Q: The target is a Streptomyces transcriptional regulator: MAALDDPADPRAVLGAVLNEFLPLDEQRRSALRVFVAYYVRSLTDPALAEVFLHASQPLEQLVAGLIRQAGAAPGVDPGREADLLVSGVTGLGMDVLHGRRTLADVRTTLDHHLDRILPAR
The starting binder is a nanobody, numbered sequentially along its chain: QVQLVESGGGLVQAGGSLRLSCAASGISGIVPELAWYRQDPGKQRALVARIDLLGNTDYDDSVKGRFTISRDNAKNTVHLQMNSLKPEDTAVYYCNAAVYRGIVQYWGQGTQVTVSS

A model of the two together, with the target as the first chain:
Amino acid sequence: MAALDDPADPRAVLGAVLNEFLPLDEQRRSALRVFVAYYVRSLTDPALAEVFLHASQPLEQLVAGLIRQAGAAPGVDPGREADLLVSGVTGLGMDVLHGRRTLADVRTTLDHHLDRILPAR
Amino acid sequence: QVQLVESGGGLVQAGGSLRLSCAASGISGIVPELAWYRQDPGKQRALVARIDLLGNTDYDDSVKGRFTISRDNAKNTVHLQMNSLKPEDTAVYYCNAAVYRGIVQYWGQGTQVTVSS
């Protein structure tokens, strides 16, 4: 059973949500491979594309909500940042799966962006 | 090994209440969305309620005001408080955990709820 270090801290929760897309263990590595395979197939399979197109964007909405709750820096648009973060972490996770990037490098990249949009108090 | 274990189902008279519980174990990391679905005899599973990590909820119109979904983020548990039950609520209720934009979903084995008139 997975647990958060501080479940009341929206920044910690946001990090945990984004970590779902990183192959931090065998279960997450396998799940990400399944997701990537379905995503790629959806580009040429209309029935599968329909599933993706009709799905709400609950993950992006959740990430935007977490950014708002954690206190976005002035000028940050949480919705647009959420769109980029979800898509970006997916791509970074695929780079780790492929071996193009190390997990440590990807974590540094994510922390850098989170620190920029969620300033120190 | 992922396991979702439902409890709390059973037989109840119309107007009564039940509380369903589901414990999700074996999922690495946290679960962005937890939900309850139900399956009427001869039909496909239908969403009853869902809840995200921030507590945002979405309910099927037929249960609004009667059912309340809640979750414990630290334990990845989800509950469904079902009040003012009607015979139409009779179904097998399934716990659902959705990850990776819903592409990877985990399901419990289901718990029967039977509401007698």

A: All structures and binding changes here are computed predictions, not measurements.

Q: Is the R101Y variant, in the binder's CDR3, predicted to be a weaker or stronger partner for the target?

A: Apparently neither, so the starting design remains the template. Arginine packs on target F35 and forms a salt bridge with E60. Tyrosine keeps F35 and trades the bridge for packing on target V86, which may be an even exchange.

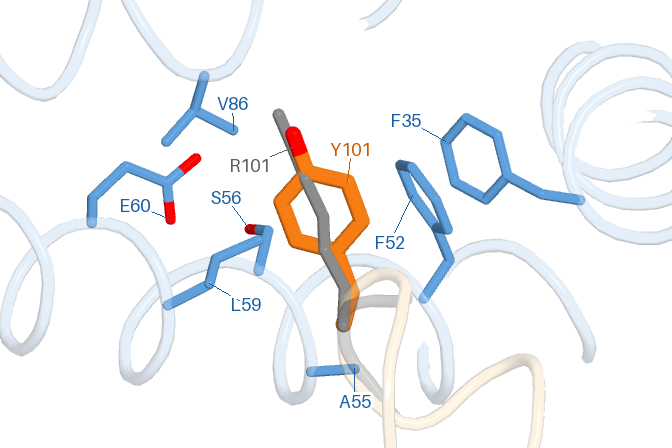
R101Y near target F35, E60 and V86, with the old side chain gray, the new one orange and target residues blue. Only one of the repeated predictions is pictured each time, with dashes for its possible hydrogen bonds; the description keeps to bonds found in a majority of the models.

Q: Should Y100F with R101M, both in CDR3, be considered a downgrade from the template?

A: Yes, a predicted downgrade, and neither is kept. Binder Y100 hydrogen-bonds to the backbone of target E20 and R28 and packs on E20, F21, A31, L32 and F35. The pair removes both its hydroxyl and the neighboring arginine's charge, but the variant cannot be placed reliably, so the cause stays uncertain.

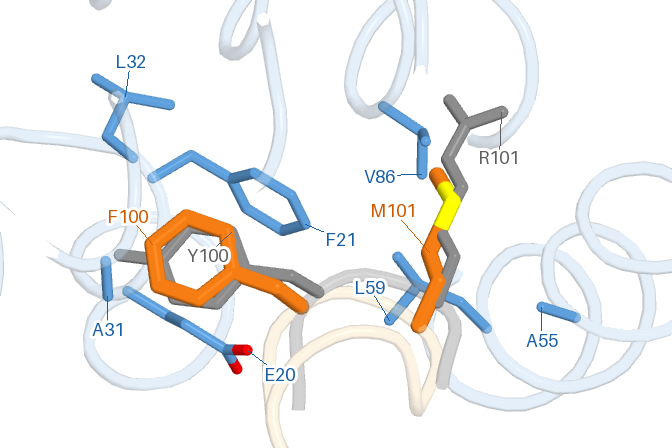
Y100F and R101M near target E20, F21, A31 and L32.

Q: Would V31P, in CDR1, hurt the binder's grip?

A: No, it is predicted to improve it, and this becomes the template. Neither valine nor proline touches the target consistently here, so contacts do not explain the gain. Proline restricts the backbone and may favor a useful loop shape.

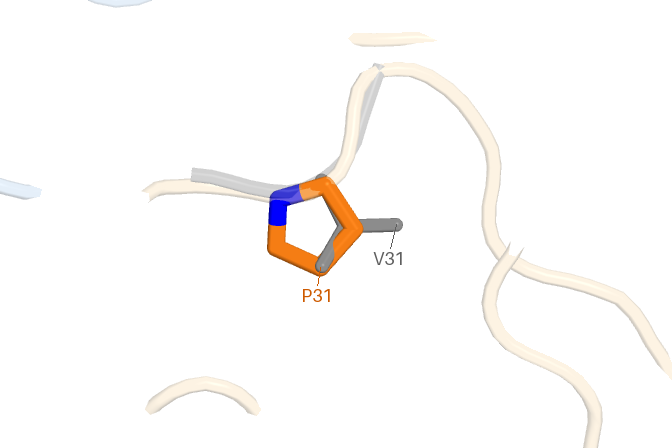
V31P, with no target residue close enough to be drawn.

Q: I only want variants that improve binding. Does P32M in CDR1 with V99R in CDR3 qualify?

A: It qualifies; predicted binding goes up, and both join the template. Binder P32 and V99 each pack on target E20. Methionine instead reaches the hydrophobic target residues L59 and L62, while arginine forms a salt bridge with E20 and a hydrogen bond to Q27, despite the like charge of target R28 nearby. Either substitution could account for the gain.

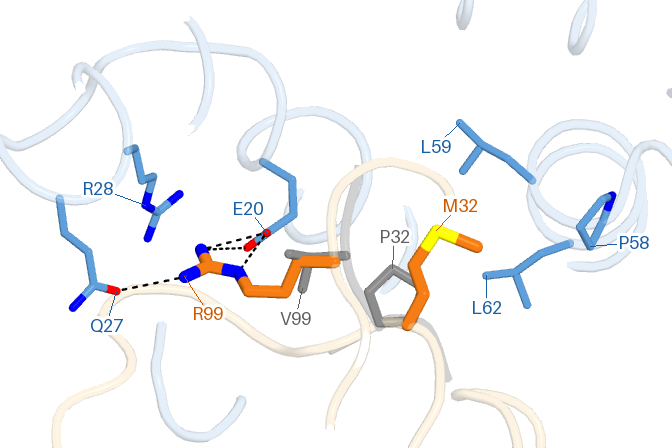
P32M and V99R near target E20, Q27, R28, L59 and L62.

Q: Do S28L and G29L together, in CDR1, make a weaker or stronger partner?

A: Much stronger, the prediction suggests, and both are carried forward. Binder S28 hydrogen-bonds to target D25, Q27 and R28. The pose shifts, and leucine lies against target A16, V17 and E20, with a backbone hydrogen bond to E20. Binder position 29 goes from grazing the target to having no stable contact, while binder I30 gains target V17. Covering this largely nonpolar helix surface plausibly helps, though the two leucines' effects cannot be separated.

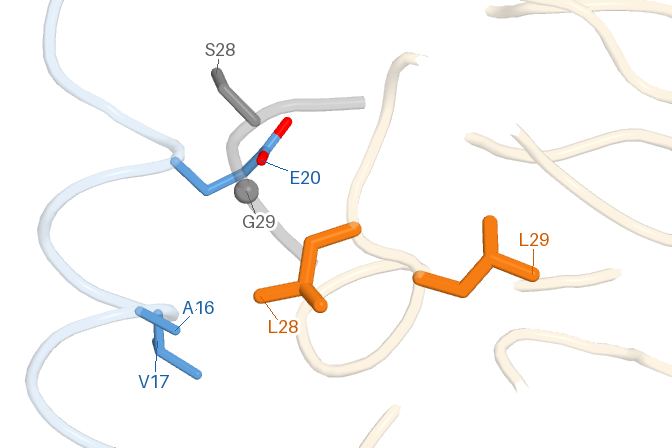
S28L and G29L near target A16, V17 and E20, with the old binder laid onto the new pose.

Q: Is I30M in CDR1 with Y100D in CDR3 a downgrade?

A: No, essentially a lateral move in the prediction, and the template stays. Methionine extends isoleucine's contact with target V17 to V13 and L62. Aspartate keeps only F35 of the tyrosine's target partners F21, A31, L32 and F35, but binder R99 picks up F21 and A31. These gains may offset the lost ring.

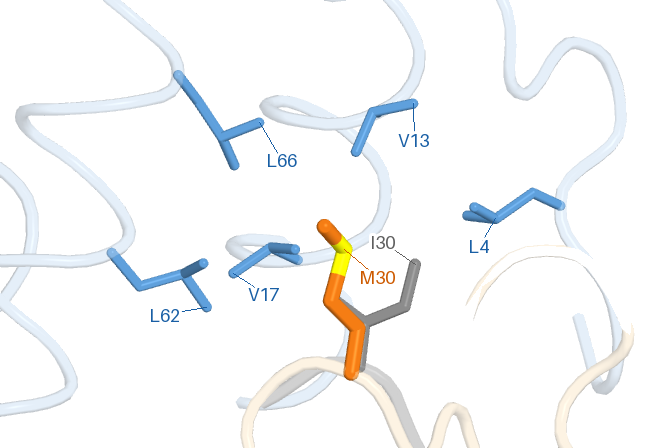
I30M near target V13, V17 and L62.

Q: Would L53A in CDR2 with Y106D in CDR3 loosen the grip?

A: No, modelled binding holds steady, and neither is adopted. Alanine only brushes target L62, where leucine covers P58, L59 and L62. Aspartate loses the tyrosine's packing and hydrogen bond with target Q27, although binder R99 now bonds to Q27. Both original side chains seem dispensable.

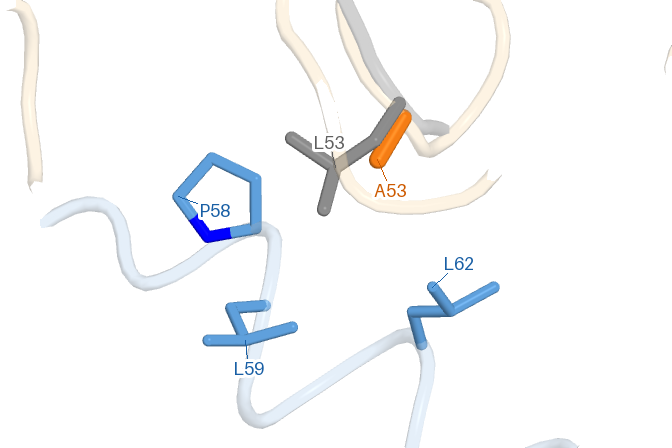
L53A near target P58, L59 and L62.

Q: If only improvements count, does P31R in CDR1 with Y100Q in CDR3 make the cut?

A: It doesn't; predicted binding falls sharply, and the template stands. In the template's pose, binder P31 rests on target V17, E20 and F21, and binder Y100 also covers F21. Long polar side chains at both sites may suit this hydrophobic surface poorly. With no trustworthy pose for the variant, that is a guess, and neither substitution can be singled out.

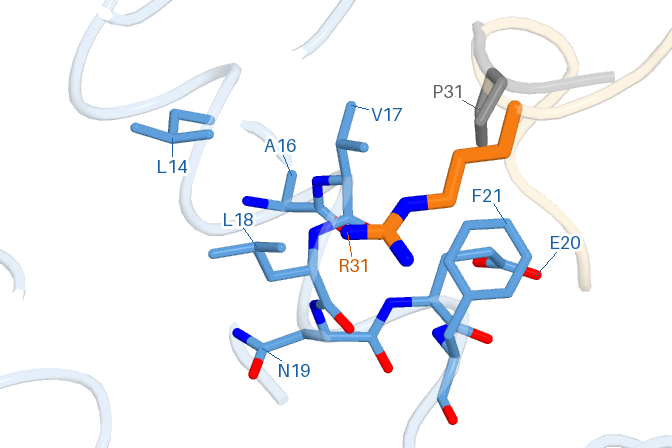
P31R near target V17, E20 and F21, with the variant laid onto the earlier design's pose.

Q: Does G26D, in CDR1, give a weaker or stronger partner?

A: Neither, by prediction, so glycine stays. Both residues hydrogen-bond to target Q27 and R28 through the binder's backbone, which probably explains why the side chain matters little.

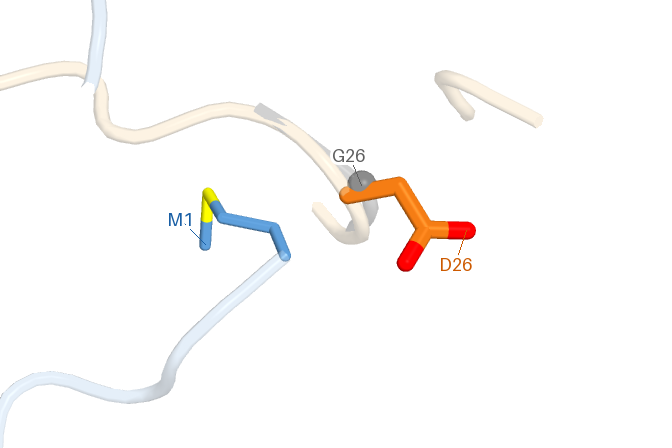
G26D near target M1.

Q: Should Y100I with R101K, in CDR3, count as a downgrade?

A: Yes, it is expected to bind more weakly, and it is set aside. Isoleucine touches target F35 and F52 but gives up the tyrosine's F21, A31 and L32. Lysine keeps only V51 of the arginine's target partners, now V51 and F52. Thinner hydrophobic coverage at either position could be responsible.

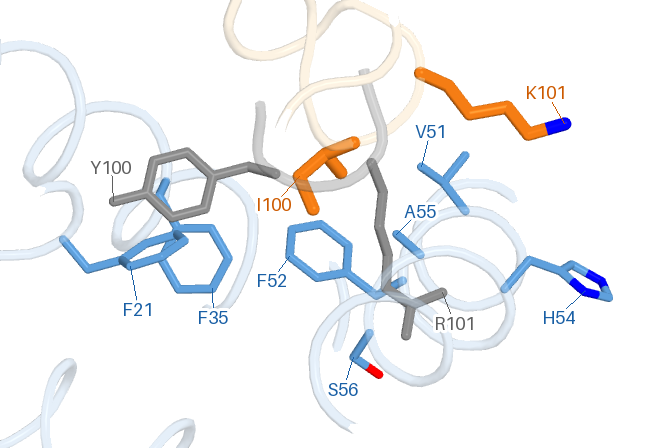
Y100I and R101K near target F21, F35, V51 and F52.

Q: Would P31S, in CDR1, weaken the binder's hold?

A: No, the computed hold is about the same, and proline is retained. Serine keeps target F21 but loses V17 and E20, while binder L28 picks up target A2 and A3. Despite its earlier benefit, proline does not seem essential in this template.

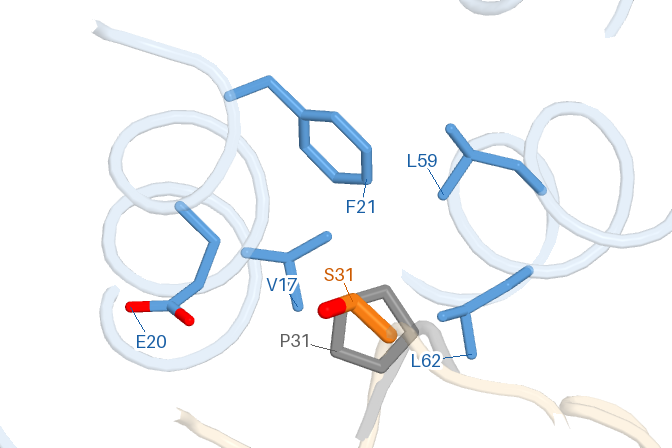
P31S near target V17, E20 and F21.

Q: Does R99V, in CDR3, qualify as an improvement?

A: It doesn't; predicted binding is flat, and arginine stays. Restoring valine removes the salt bridge, hydrogen bond and packing with target E20. It also removes the like charge beside target R28 and adds packing on F21, so the effects may cancel. The bridge appears optional here.

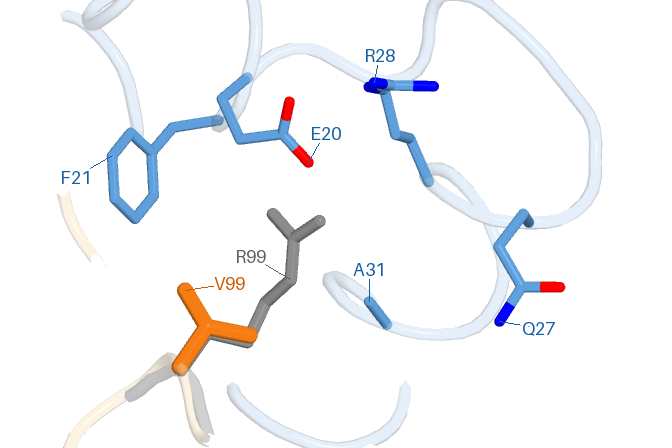
R99V near target E20, F21 and R28.

Q: Is the variant with I27T and L28H, in CDR1, a weaker or stronger partner?

A: Weaker, according to the prediction, so the template is unchanged. Threonine hydrogen-bonds to target E20, which isoleucine only skims. Histidine keeps the leucine's E20 contacts, bonds to the backbone of target A2 and packs on L4, but leaves A16 and V17. The new polar bonds may not repay that lost nonpolar packing, though threonine could share the blame.

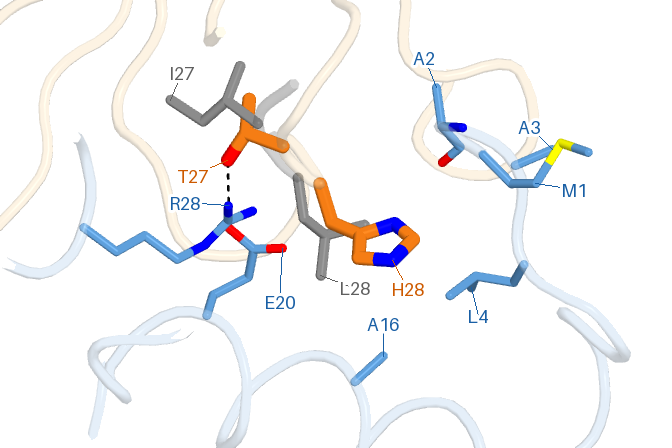
I27T and L28H near target A2, L4, A16 and E20.

Q: Would Y100G, in CDR3, be a downgrade from the template?

A: Yes, the modelled binding drops, and tyrosine is kept. Its ring covers target F21, A31, L32 and F35, whereas glycine hardly reaches F35. As a lone substitution, this shows that the position matters, probably through packing, although glycine may also loosen the loop.

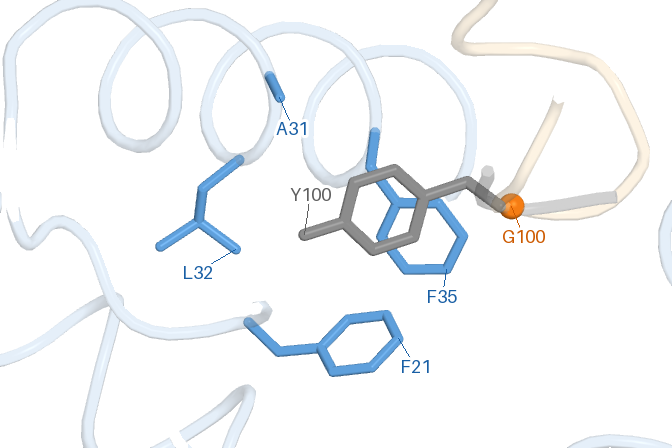
Y100G near target F21, A31, L32 and F35.

Q: Would I27L, in CDR1, hurt the grip?

A: No, binding is expected to hold, and isoleucine remains. It has only glancing contact with target E20 and R28, and leucine is similarly marginal there and at A2 and Q27. Neither seems to contribute much directly.

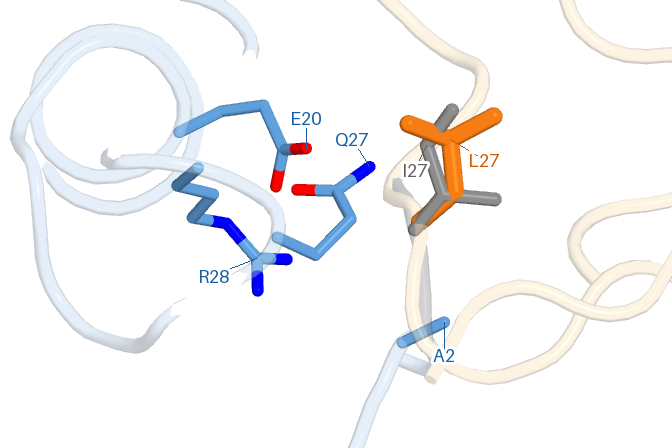
I27L near target A2, E20, Q27 and R28.

Q: Does G26S, in CDR1, earn a place by improving binding?

A: It doesn't; computed binding is level, and the template stays. Serine loses the glycine's backbone hydrogen bonds to target Q27 and R28 and only grazes M1, A2 and Q27. Those bonds therefore seem to add little.

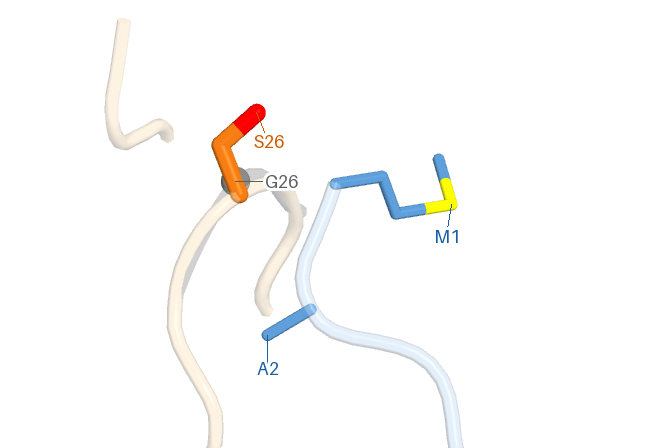
G26S near target M1 and A2.

Q: Which design is best overall?

A: The template carrying S28L, G29L, V31P, P32M and V99R, predicted to bind far better than the start, with a confidently modelled interface: QVQLVESGGGLVQAGGSLRLSCAASGILLIPMELAWYRQDPGKQRALVARIDLLGNTDYDDSVKGRFTISRDNAKNTVHLQMNSLKPEDTAVYYCNAARYRGIVQYWGQGTQVTVSS

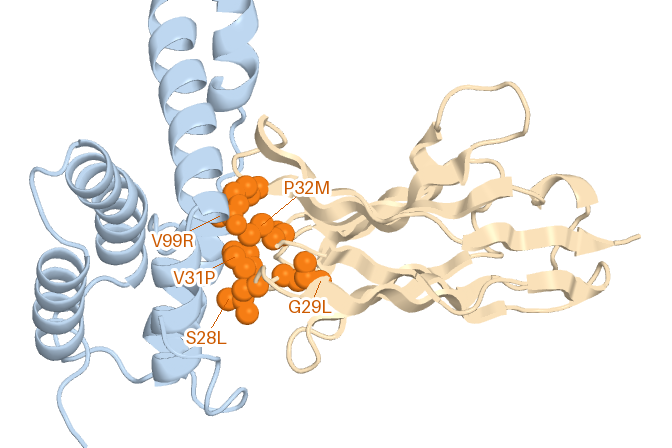
The whole final complex, with the target pale blue, the binder pale orange and side chains that differ from the start as orange spheres.

Q: What does this target want from a binder?

A: The predictions favor hydrophobic coverage of its helices by CDR1 and CDR3. In CDR1, they favor leucine at binder 28 against target A16 and V17, introduced along with leucine at 29, and a compact residue such as proline at binder 31 against target F21. Methionine at binder 32 belongs to an improving pair, but its own share is unknown.

In CDR3, they favor tyrosine at binder 100 across target F21, A31, L32 and F35. Beside it, binder R101 covers target V51 and F52, and binder I103, never varied, covers target F35, Y38 and V51. Binder positions 26, 27, 53, 99 and 106 tolerate some change, and the salt bridges look negotiable.

The predictions argue against trading CDR1's nonpolar packing for polar bonds, and against pairing arginine at binder 31 with glutamine at 100. Replacing binder Y100 is a recurring risk: only aspartate, alongside I30M, leaves predicted binding intact.